# Mutating a minibinder against bleomycin resistance protein

The target is the bleomycin resistance protein from Alphaproteobacteria.

Target sequence: MSTLVPELDVRDLAGSLAFWCDGLGFRVAYARPEDGFAFLEREGAQVMLCRANGNWGTAALEPPLGRGINLQVTVAAIAPLLTRLDTLCWPLFRAPHEARYRVGSGEVTLRQFLVQDPDGYLLRFAQTITPGEPASSR

Starting binder sequence: GLSPRDQRILQQTFAVLRKLLTRVGISDKMATALFKYLQYRFPGKKDLFGVLKILAKKGRNSKDPKIQKYLKELKKLFKKADN

The predicted pose of the binder on its target:
Amino acid sequence: MSTLVPELDVRDLAGSLAFWCDGLGFRVAYARPEDGFAFLEREGAQVMLCRANGNWGTAALEPPLGRGINLQVTVAAIAPLLTRLDTLCWPLFRAPHEARYRVGSGEVTLRQFLVQDPDGYLLRFAQTITPGEPASSR
Amino acid sequence: GLSPRDQRILQQTFAVLRKLLTRVGISDKMATALFKYLQYRFPGKKDLFGVLKILAKKGRNSKDPKIQKYLKELKKLFKKADN
Repeated sequence: MSTLVPELDVRDLAGSLAFWCDGLGFRVAYARPEDGFAFLEREGAQVMLCRANGNWGTAALEPPLGRGINLQVTVAAIAPLLTRLDTLCWPLFRAPHEARYRVGSGEVTLRQFLVQDPDGYLLRFAQTITPGEPASSR
Repeated sequence: GLSPRDQRILQQTFAVLRKLLTRVGISDKMATALFKYLQYRFPGKKDLFGVLKILAKKGRNSKDPKIQKYLKELKKLFKKADN
């Protein structure tokens, strides 16, 4: 279990689970249906979804939720995600692109895209690009 | 947002579009989630109906008679929204 796991209030848990699991390939590791709660995992990424009930509310919930945050999810490949979202007709927040980031004295190149979930929580799916890899496999 | 007239057209459009999406394999729960997302993501009338027109193209080349029926219904609704 990660030492930091975001818990997201959601307005329709069934719809969110459909998107996060069927759309993004997360699995339910465990759930407490009586509390409207599910713990999700994908490639080591961990997220909790909770039906909004006012317990942790800092303000009225108006979409998009999670303003000012994006959740980066590192994945082995973004292509299967892009294909699934296209099949579902789910629009992207930002199209796939490469980004280079300085990391100490070196650089990392990511191929990434951004998508919002049903409540507007912003996700950034990123795949590390290995130097010399053919463009068609990026 | 939308005027009461445009809101009625929108709800009729969602109902027909749900039938089309379900017939091409998108679950009812996923369609509901998508419609909620589109409404807040594209709150203006022009942008919202624009993205719904793109979504409707999903069934455009289908030989399924029911999908073609839904596309005809959607075309009428989109024309109403344009007025």

All structures and effects on binding described here are a model's predictions, presumably sensible estimates but not measurements.

## Lys29Phe/Met30Tyr/Leu34Trp

The starting binder is the first reference, and against it Lys29Phe/Met30Tyr/Leu34Trp is computed to be strongly unfavorable. All three positions lie on the binder's second helix. In the reference, Lys29 rests on target Ala14, Leu34 meets target Trp90, and Met30 nestles among target Ala18, Phe19, Asp22, Leu88 and Trp90. The variant cannot be placed reliably on the target. The aromatic rings may overcrowd this face, but no single mutation can be blamed.

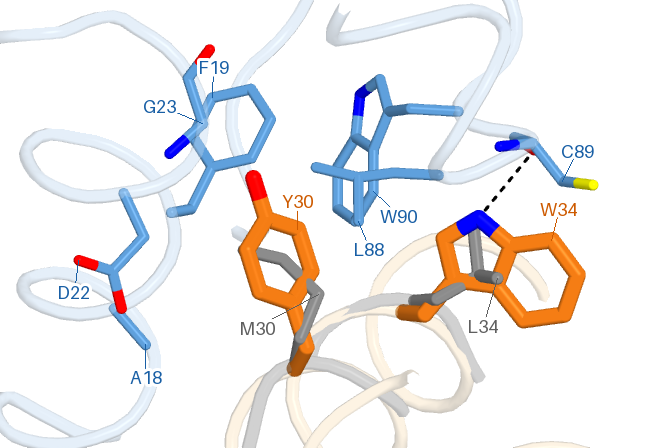
Met30Tyr and Leu34Trp near target Phe19, Leu88 and Trp90, with old side chains in gray, new ones in orange and target residues in blue. Throughout, dashed lines are the polar contacts of just the one model drawn; the discussion ignores those that don't recur across predictions.

## Lys29Phe

Taken alone, Lys29Phe is computed to be neutral. The ring lies against target Ala14, as the lysine did. Elsewhere, binder Phe42 reaches target Pro91 and binder Lys58 forms a salt bridge with target Asp86, without a net benefit. The reference keeps Lys29, and the previous loss probably involves position 30, position 34 or both.

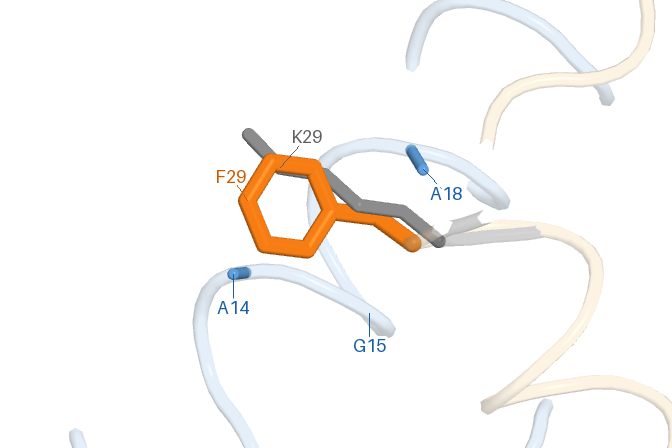
Lys29Phe beside target Ala14, Gly15 and Ala18.

## Leu34Arg/Lys36His/Lys58Glu

The combination Leu34Arg/Lys36His/Lys58Glu is computed to be unfavorable and is set aside. Binder Arg34 still lies against target Trp90 and adds a hydrogen bond to the backbone of target Leu88. Binder His36 touches target Arg11 and Asp12, with a backbone hydrogen bond to Arg11, but the lysine's salt bridge to Asp12 is gone.

On the binder's third helix, Glu58 only grazes target Cys89 and gives up the lysine's hydrogen bonds to the backbone of target Asp86 and Thr87. This makes chemical sense, since a carboxylate cannot donate to a carbonyl. Binder Tyr37 and Leu38 also lose contact with target Gln116 and Pro91, respectively, so the cost may be spread over several sites.

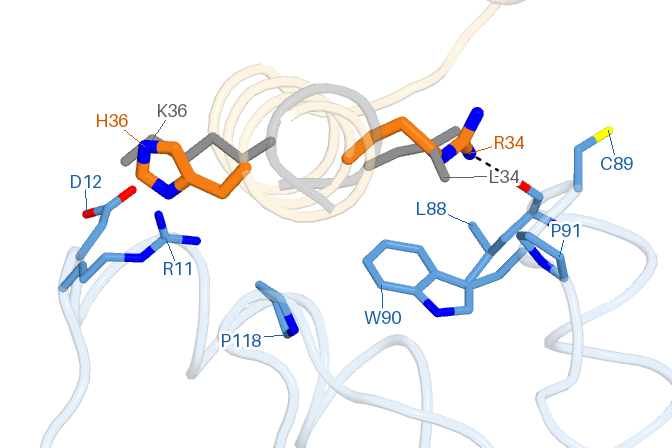
Leu34Arg and Lys36His with target Arg11, Asp12, Leu88 and Trp90.

## Met30Arg

Met30Arg is computed to be highly unfavorable. The binder's methionine occupies a largely nonpolar site lined by target Ala18, Phe19, Leu88 and Trp90, and with arginine no dependable complex emerges. Target Asp22 might look like a salt-bridge partner, but the cost of burying a charge among those other neighbors probably outweighs any such attraction. Met30 stays.

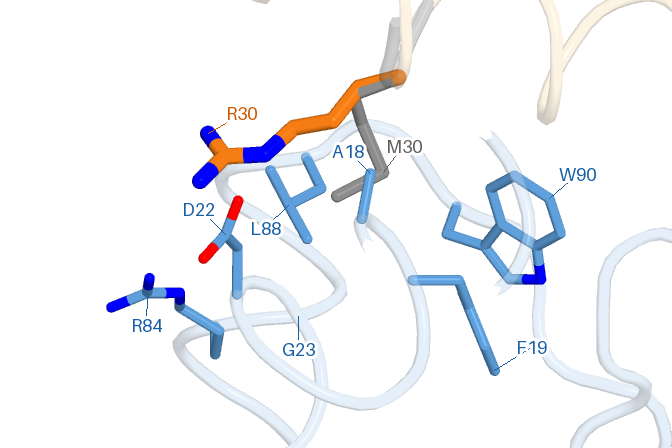
Met30Arg among target Ala18, Phe19, Asp22, Leu88 and Trp90.

## Tyr37Ala

Tyr37Ala, on the second helix, is computed to be favorable and becomes the new reference. The tyrosine spreads over target Trp90, Pro91, Gln116 and Pro118 and hydrogen-bonds to Gln116, whereas alanine touches only Trp90.

The neighboring binder residues adjust. Tyr40 now reaches target Gln116 and, in the new reference, hydrogen-bonds to the backbone of target Asp117 and Gly120, while Lys36 no longer pairs with target Asp12. One interpretation is that the smaller side chain lets the helix settle more comfortably. A residue with extensive contacts is not necessarily a helpful one.

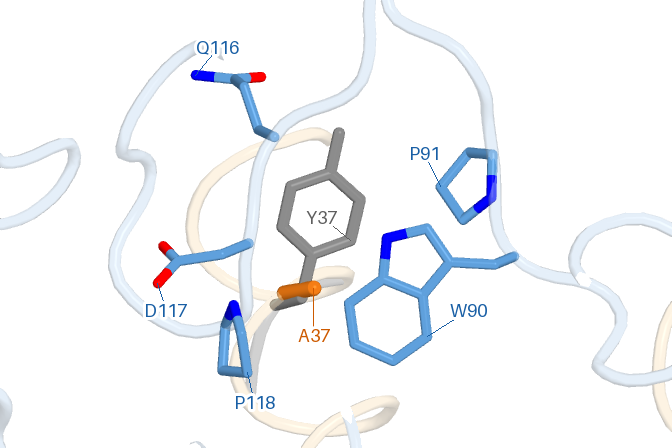
Tyr37Ala facing target Trp90, Pro91, Gln116 and Pro118.

## Ala33Leu/Lys36Tyr/Leu55Phe

Relative to the Ala37 reference, Ala33Leu/Lys36Tyr/Leu55Phe is computed to be very unfavorable, and it is dropped. Before the change, binder Ala33 sits against target Gly15, Trp90 and Pro118, Lys36 skims target Arg11, Asp12 and Pro118, and Leu55 on the third helix meets target Cys89. Afterward, the binder's placement is uncertain. Glycine allows a very close approach, so leucine opposite Gly15 is a plausible source of crowding, though this step does not isolate it.

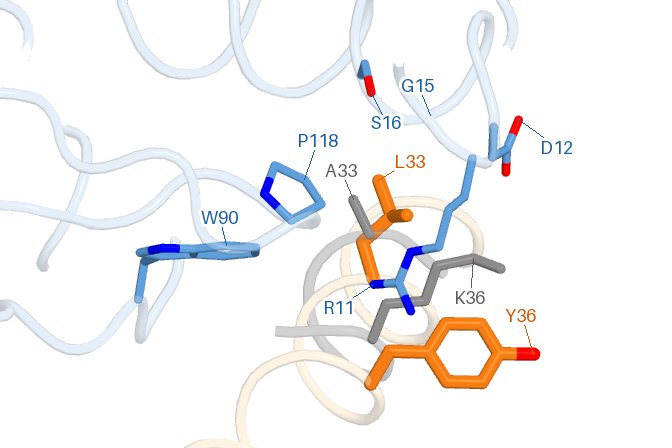
Ala33Leu and Lys36Tyr near target Arg11, Asp12, Gly15, Trp90 and Pro118.

## Ala37Trp

Installing a large ring through Ala37Trp is computed to be unfavorable. Tryptophan extends beyond target Trp90 to Pro91, Gln116, Pro118 and Gly120, and binder Lys58 gains a hydrogen bond to the backbone of target Asp86. However, binder Ala33 parts from target Trp90 and Pro118, and binder Tyr40 from target Pro64. Together with the tyrosine result, this suggests that bulk at position 37 makes contacts at its neighbors' expense. Alanine is retained.

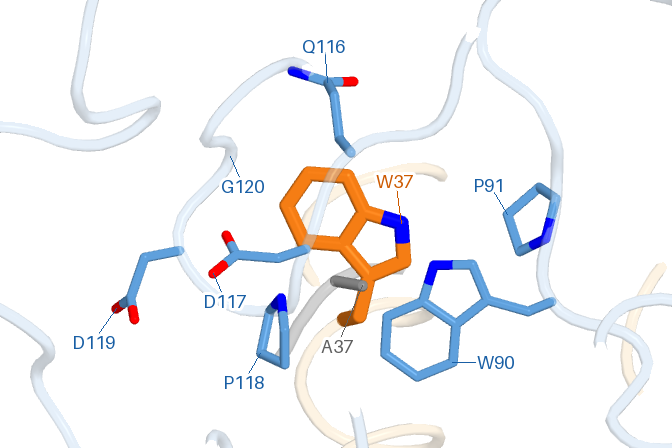
Ala37Trp with target Trp90, Pro91, Gln116, Pro118 and Gly120.

## Lys58His

Lys58His is computed to make little difference. Like the lysine, histidine leans on target Cys89, and it adds a hydrogen bond to the backbone of target Thr87. Such a bond may simply replace one made with water, which would explain the lack of gain. The reference is unchanged.

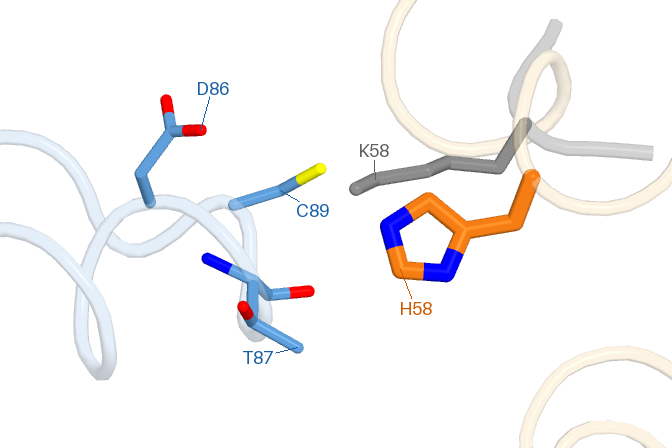
Lys58His beside target Asp86, Thr87 and Cys89.

## Met30Val/Ala33Tyr/Leu38Met

A strongly unfavorable effect is computed for Met30Val/Ala33Tyr/Leu38Met, which is not kept. In the reference, binder Met30 reaches target Phe19 and Leu88, Ala33 faces target Gly15, and Leu38 covers target Pro91. The variant has no trustworthy bound arrangement to inspect. Valine may be too short for the methionine's site and tyrosine too large for the alanine's, while the effect of Met38 remains unknown.

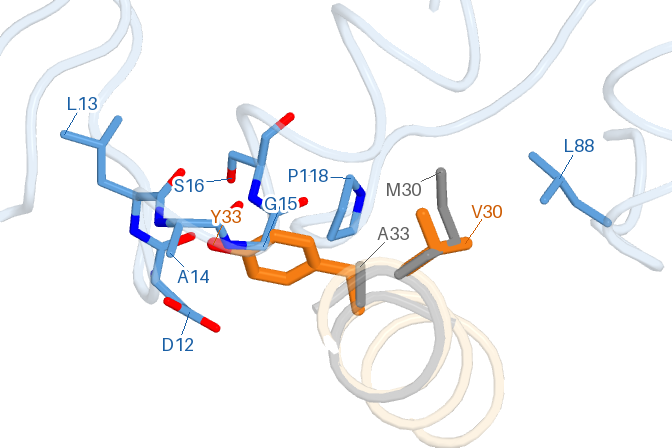
Ala33Tyr and Met30Val near target Ala14, Gly15, Leu88 and Pro118, with the variant laid onto the earlier design's pose.

## Ala37Asp/Tyr40Val/Leu55Met

Ala37Asp/Tyr40Val/Leu55Met is computed to be unfavorable by a wide margin, so the reference stands. The binder again finds no convincing position. Its Asp37 would bring a charge next to target Trp90, and Val40 removes a ring that spans target Pro63, Pro64 and the stretch from Gln116 to Gly120. Either could be costly, and neither can be separated from the methionine placed opposite target Cys89.

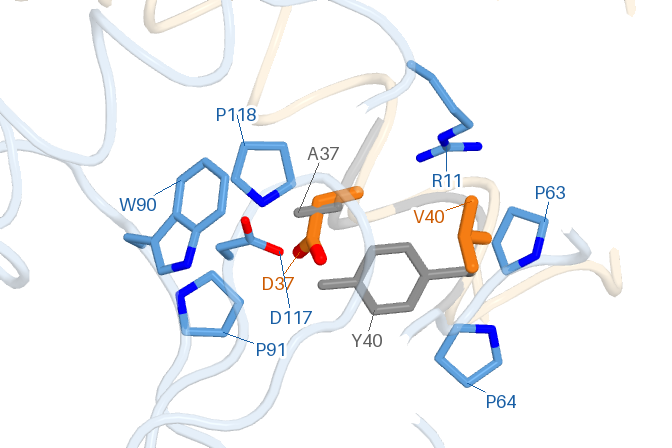
Tyr40Val and Ala37Asp with target Pro63, Pro64, Trp90 and Pro118.

## Tyr40Asn

The single mutation Tyr40Asn is computed to be unfavorable. Asparagine hydrogen-bonds to the backbone of target Pro118, but it loses the tyrosine's bonds to target Asp117 and Gly120 and its packing around target Pro63 and Pro64. A short polar side chain seems a poor match for the nonpolar proline rings, and the mutation is not adopted.

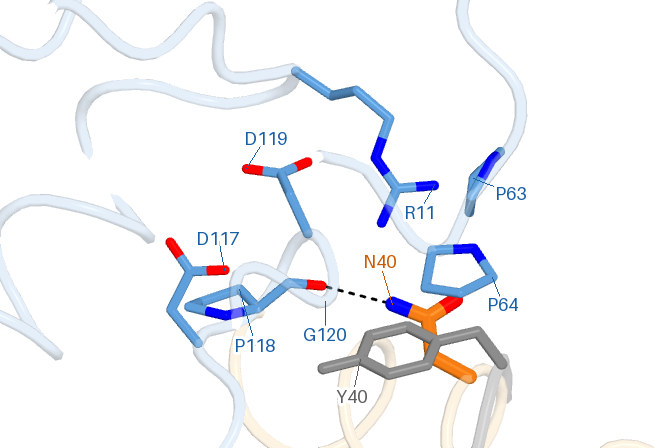
Tyr40Asn near target Pro63, Pro64, Asp117, Pro118 and Gly120.

## Tyr40Leu

At the same position, Tyr40Leu is computed to be strongly unfavorable. The binder shifts, leaving Leu40 against target Pro118 with a backbone hydrogen bond to target Arg11, and bringing its Lys58 against target Thr87. Leucine, like asparagine, does not engage target Pro63, Pro64 or Gly120. Hydrophobicity alone appears insufficient if the side chain misses that patch, and Tyr40 remains in the reference.

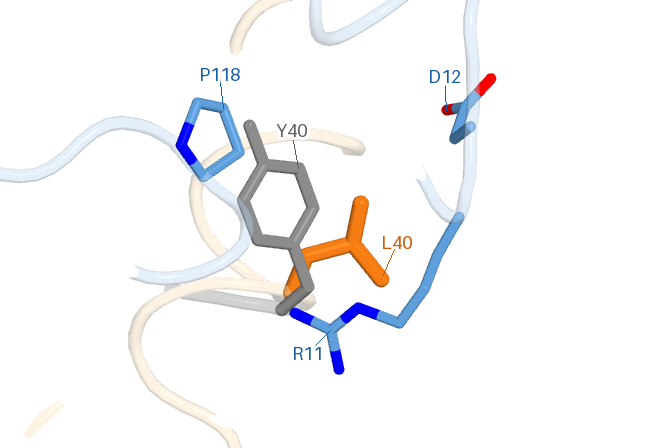
Tyr40Leu with target Arg11, Asp12 and Pro118, the old binder being laid onto the new pose.

## Ala33Tyr

By itself, Ala33Tyr is computed to be highly unfavorable. The alanine's methyl group fits between target Gly15, Trp90 and Pro118, and with a phenol ring in its place the model cannot settle on a complex. Lack of room is the likely cause. This mutation could account for the loss with Met30Val/Ala33Tyr/Leu38Met, although that does not show its partners to be harmless. Ala33 stays.

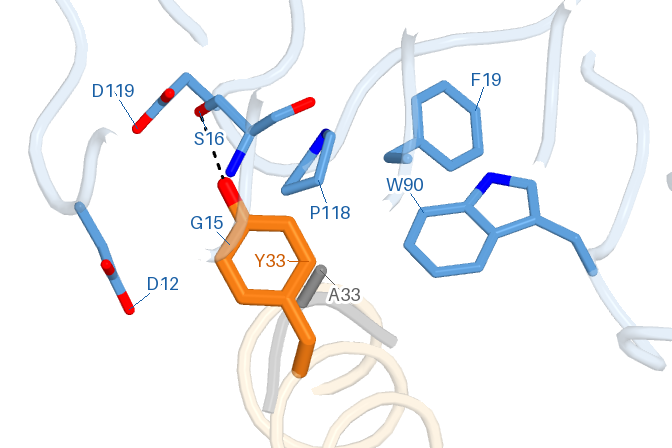
Ala33Tyr facing target Gly15, Phe19, Trp90 and Pro118.

## Met30Leu/Leu34Met/Arg41Ser

For Met30Leu/Leu34Met/Arg41Ser, the computed effect is very unfavorable, and none of the three is carried forward. In the reference, binder Met30 fills the site by target Phe19, Leu34 lies on target Trp90, and Arg41 brushes target Pro91, Leu92, Phe93 and Gln116. The variant's orientation is too uncertain for contacts to explain the result. Exchanging leucine and methionine looks conservative but alters branching and reach, and losing the arginine may also matter.

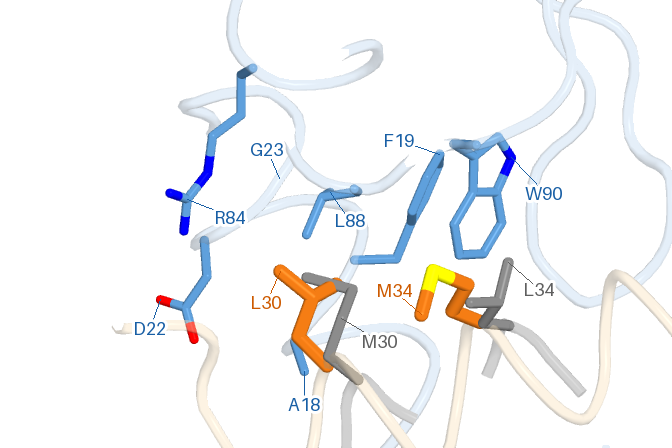
Met30Leu and Leu34Met among target Ala18, Phe19, Leu88 and Trp90.

## Lys36Met

Lys36Met is computed to be strongly favorable and joins Ala37 in the reference. The binder's lysine forms a salt bridge with target Asp12 in the starting design, but after Tyr37Ala it makes only glancing contact with target Arg11, Asp12 and Pro118. Methionine settles against those same residues.

A flexible, uncharged chain can probably cover the proline and the aliphatic parts of its neighbors without holding a positive charge near Arg11. A residue's role is worth reassessing whenever a nearby position changes.

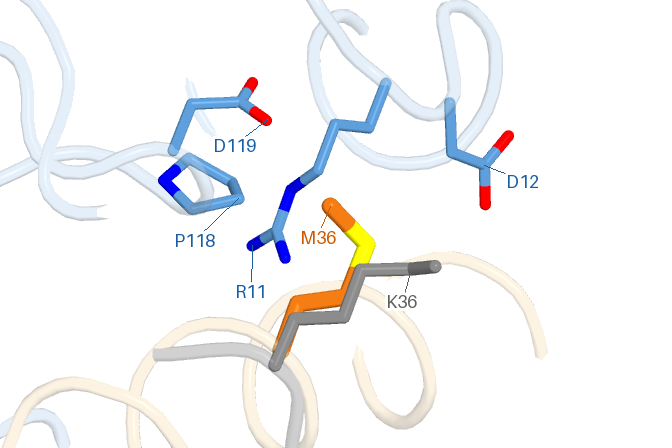
Lys36Met beside target Arg11, Asp12 and Pro118.

## Leu34Ser/Ala37Ile/Lys58Ser

Against this updated reference, Leu34Ser/Ala37Ile/Lys58Ser is computed to be highly unfavorable and is discarded. Binder Leu34 and Ala37 both contact target Trp90, while Lys58 touches target Cys89 and hydrogen-bonds to the backbone of target Thr87. No reliable interface is predicted for the variant. Removing nonpolar cover from one part of Trp90 while adding bulk at another may spoil the fit, but the individual effects are unresolved.

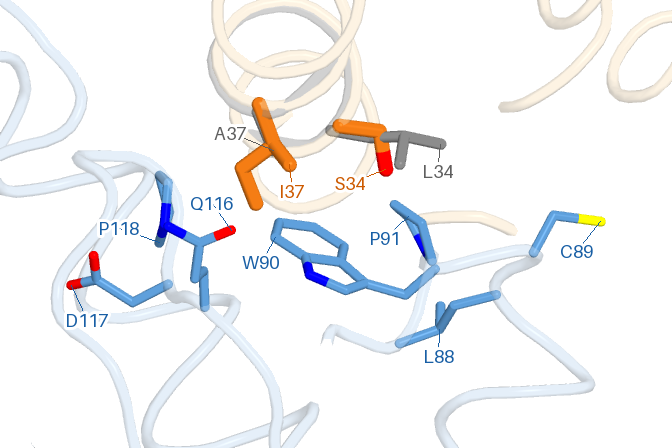
Leu34Ser and Ala37Ile near target Cys89, Trp90 and Pro91, with the variant superimposed on the earlier design's pose.

## Ala33Val

Ala33Val is computed to be unfavorable by a large margin. Valine keeps the alanine's partners, target Gly15, Trp90 and Pro118, but binder Met30 loses target Asp22 and binder Met36 loses target Asp12. The extra methyl groups may prop the helix away from the surface, and valine also suits a helix less well than alanine does. As with tyrosine, the result points to a tight size limit, and Ala33 is kept.

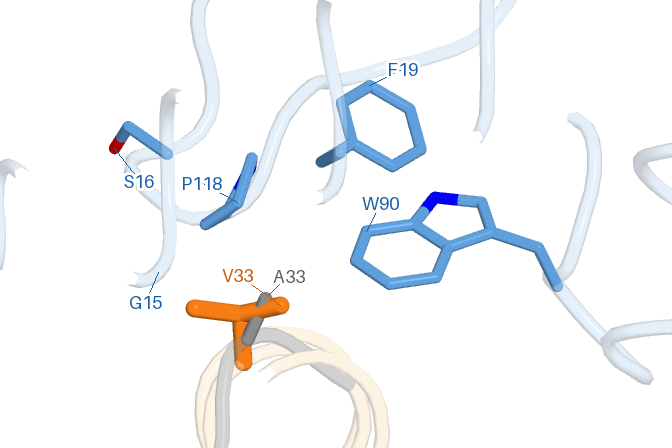
Ala33Val with target Gly15, Trp90 and Pro118.

## Tyr40Ile/Leu55Ile/Gly59Tyr

Together, Tyr40Ile/Leu55Ile/Gly59Tyr are computed to be favorable, and all three enter the reference. Binder Ile40 gives up the tyrosine's hydrogen bonds and its contact with target Gln116. Unlike asparagine or leucine, however, it stays against target Pro63, Pro64, Asp119 and Gly120, which suggests that covering this patch matters more than having a hydroxyl.

On the third helix, Ile55 maintains contact with target Cys89, and Tyr59 joins it where glycine had no lasting partner. Binder Leu34 also reaches Cys89, while Lys58 lets go of target Cys89 and Thr87. Binder Arg41 closes onto target Pro91 and hydrogen-bonds to the backbone of target Leu92. The gain belongs to the combination, since none of its mutations is tested alone.

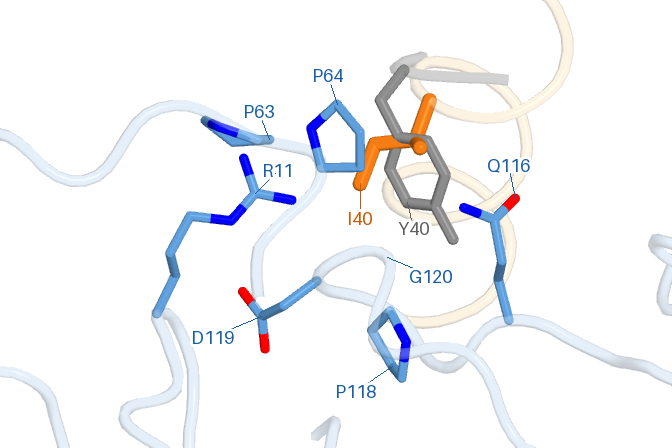
Tyr40Ile near target Pro63, Pro64, Asp119 and Gly120.

## Ile26Tyr

In the loop before the binder's second helix, Ile26Tyr is computed to be essentially neutral. Tyrosine preserves the contact with target Leu88 and adds hydrogen bonds to the backbone of target Thr87 and Leu88. Binder Lys58 moves from target Asp86 to Thr87 and Cys89, while Leu34 loses target Cys89 and Arg41 loses target Phe93. The gains and losses appear to cancel, and Ile26 is retained.

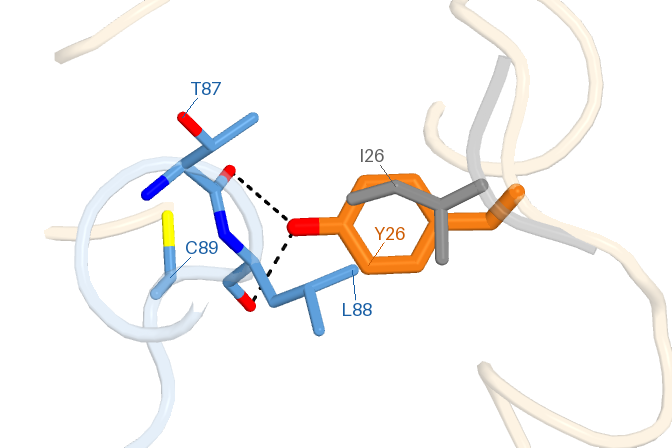
Ile26Tyr beside target Thr87, Leu88 and Cys89.

## The resulting design

The best design of the series carries Lys36Met/Tyr37Ala/Tyr40Ile/Leu55Ile/Gly59Tyr. It is computed to be far more favorable than the starting binder, and its interface is predicted with confidence.

Final binder sequence: GLSPRDQRILQQTFAVLRKLLTRVGISDKMATALFMALQIRFPGKKDLFGVLKIIAKKYRNSKDPKIQKYLKELKKLFKKADN

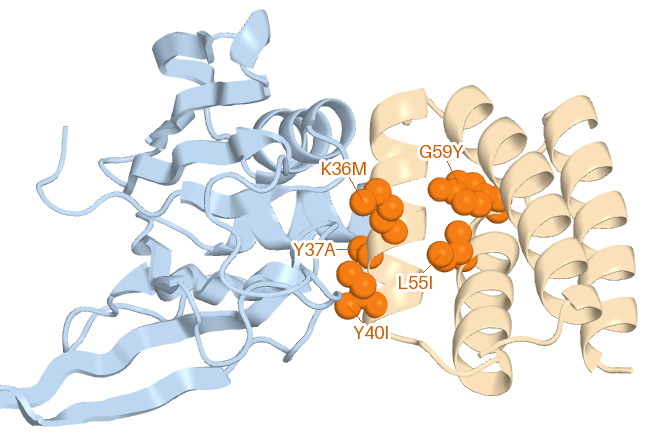
The whole final complex, with the target in pale blue, the binder in pale orange and the side chains that differ from the start as orange spheres.

## What this target wants from a binder

The predictions favor a closely seated, mostly nonpolar helix with small residues at its center. Alanine is preferred at binder position 33, opposite target Gly15, Trp90 and Pro118, and at position 37, beside Trp90. Longer side chains flank them: binder Met30 enters the site around target Phe19 and Leu88, Leu34 covers target Trp90, and Met36 lies along target Arg11, Asp12 and Pro118.

Binder position 40 does best when it reaches target Pro63, Pro64 and Gly120, as tyrosine does and as isoleucine does in the company of Ile55 and Tyr59. Those two third-helix residues gather at target Cys89, while binder Leu38, Arg41 and Phe42 meet target Pro91, though their separate contributions are untested. Binder positions 26, 29 and 58 accept the single mutations tried without a predicted gain.

The predictions argue against enlarging Ala33, placing a large ring at position 37, introducing arginine at position 30, or losing the proline contacts of position 40. Added contacts and hydrogen bonds do not by themselves improve computed binding, so each mutation is best judged by how the rest of the interface fits around it.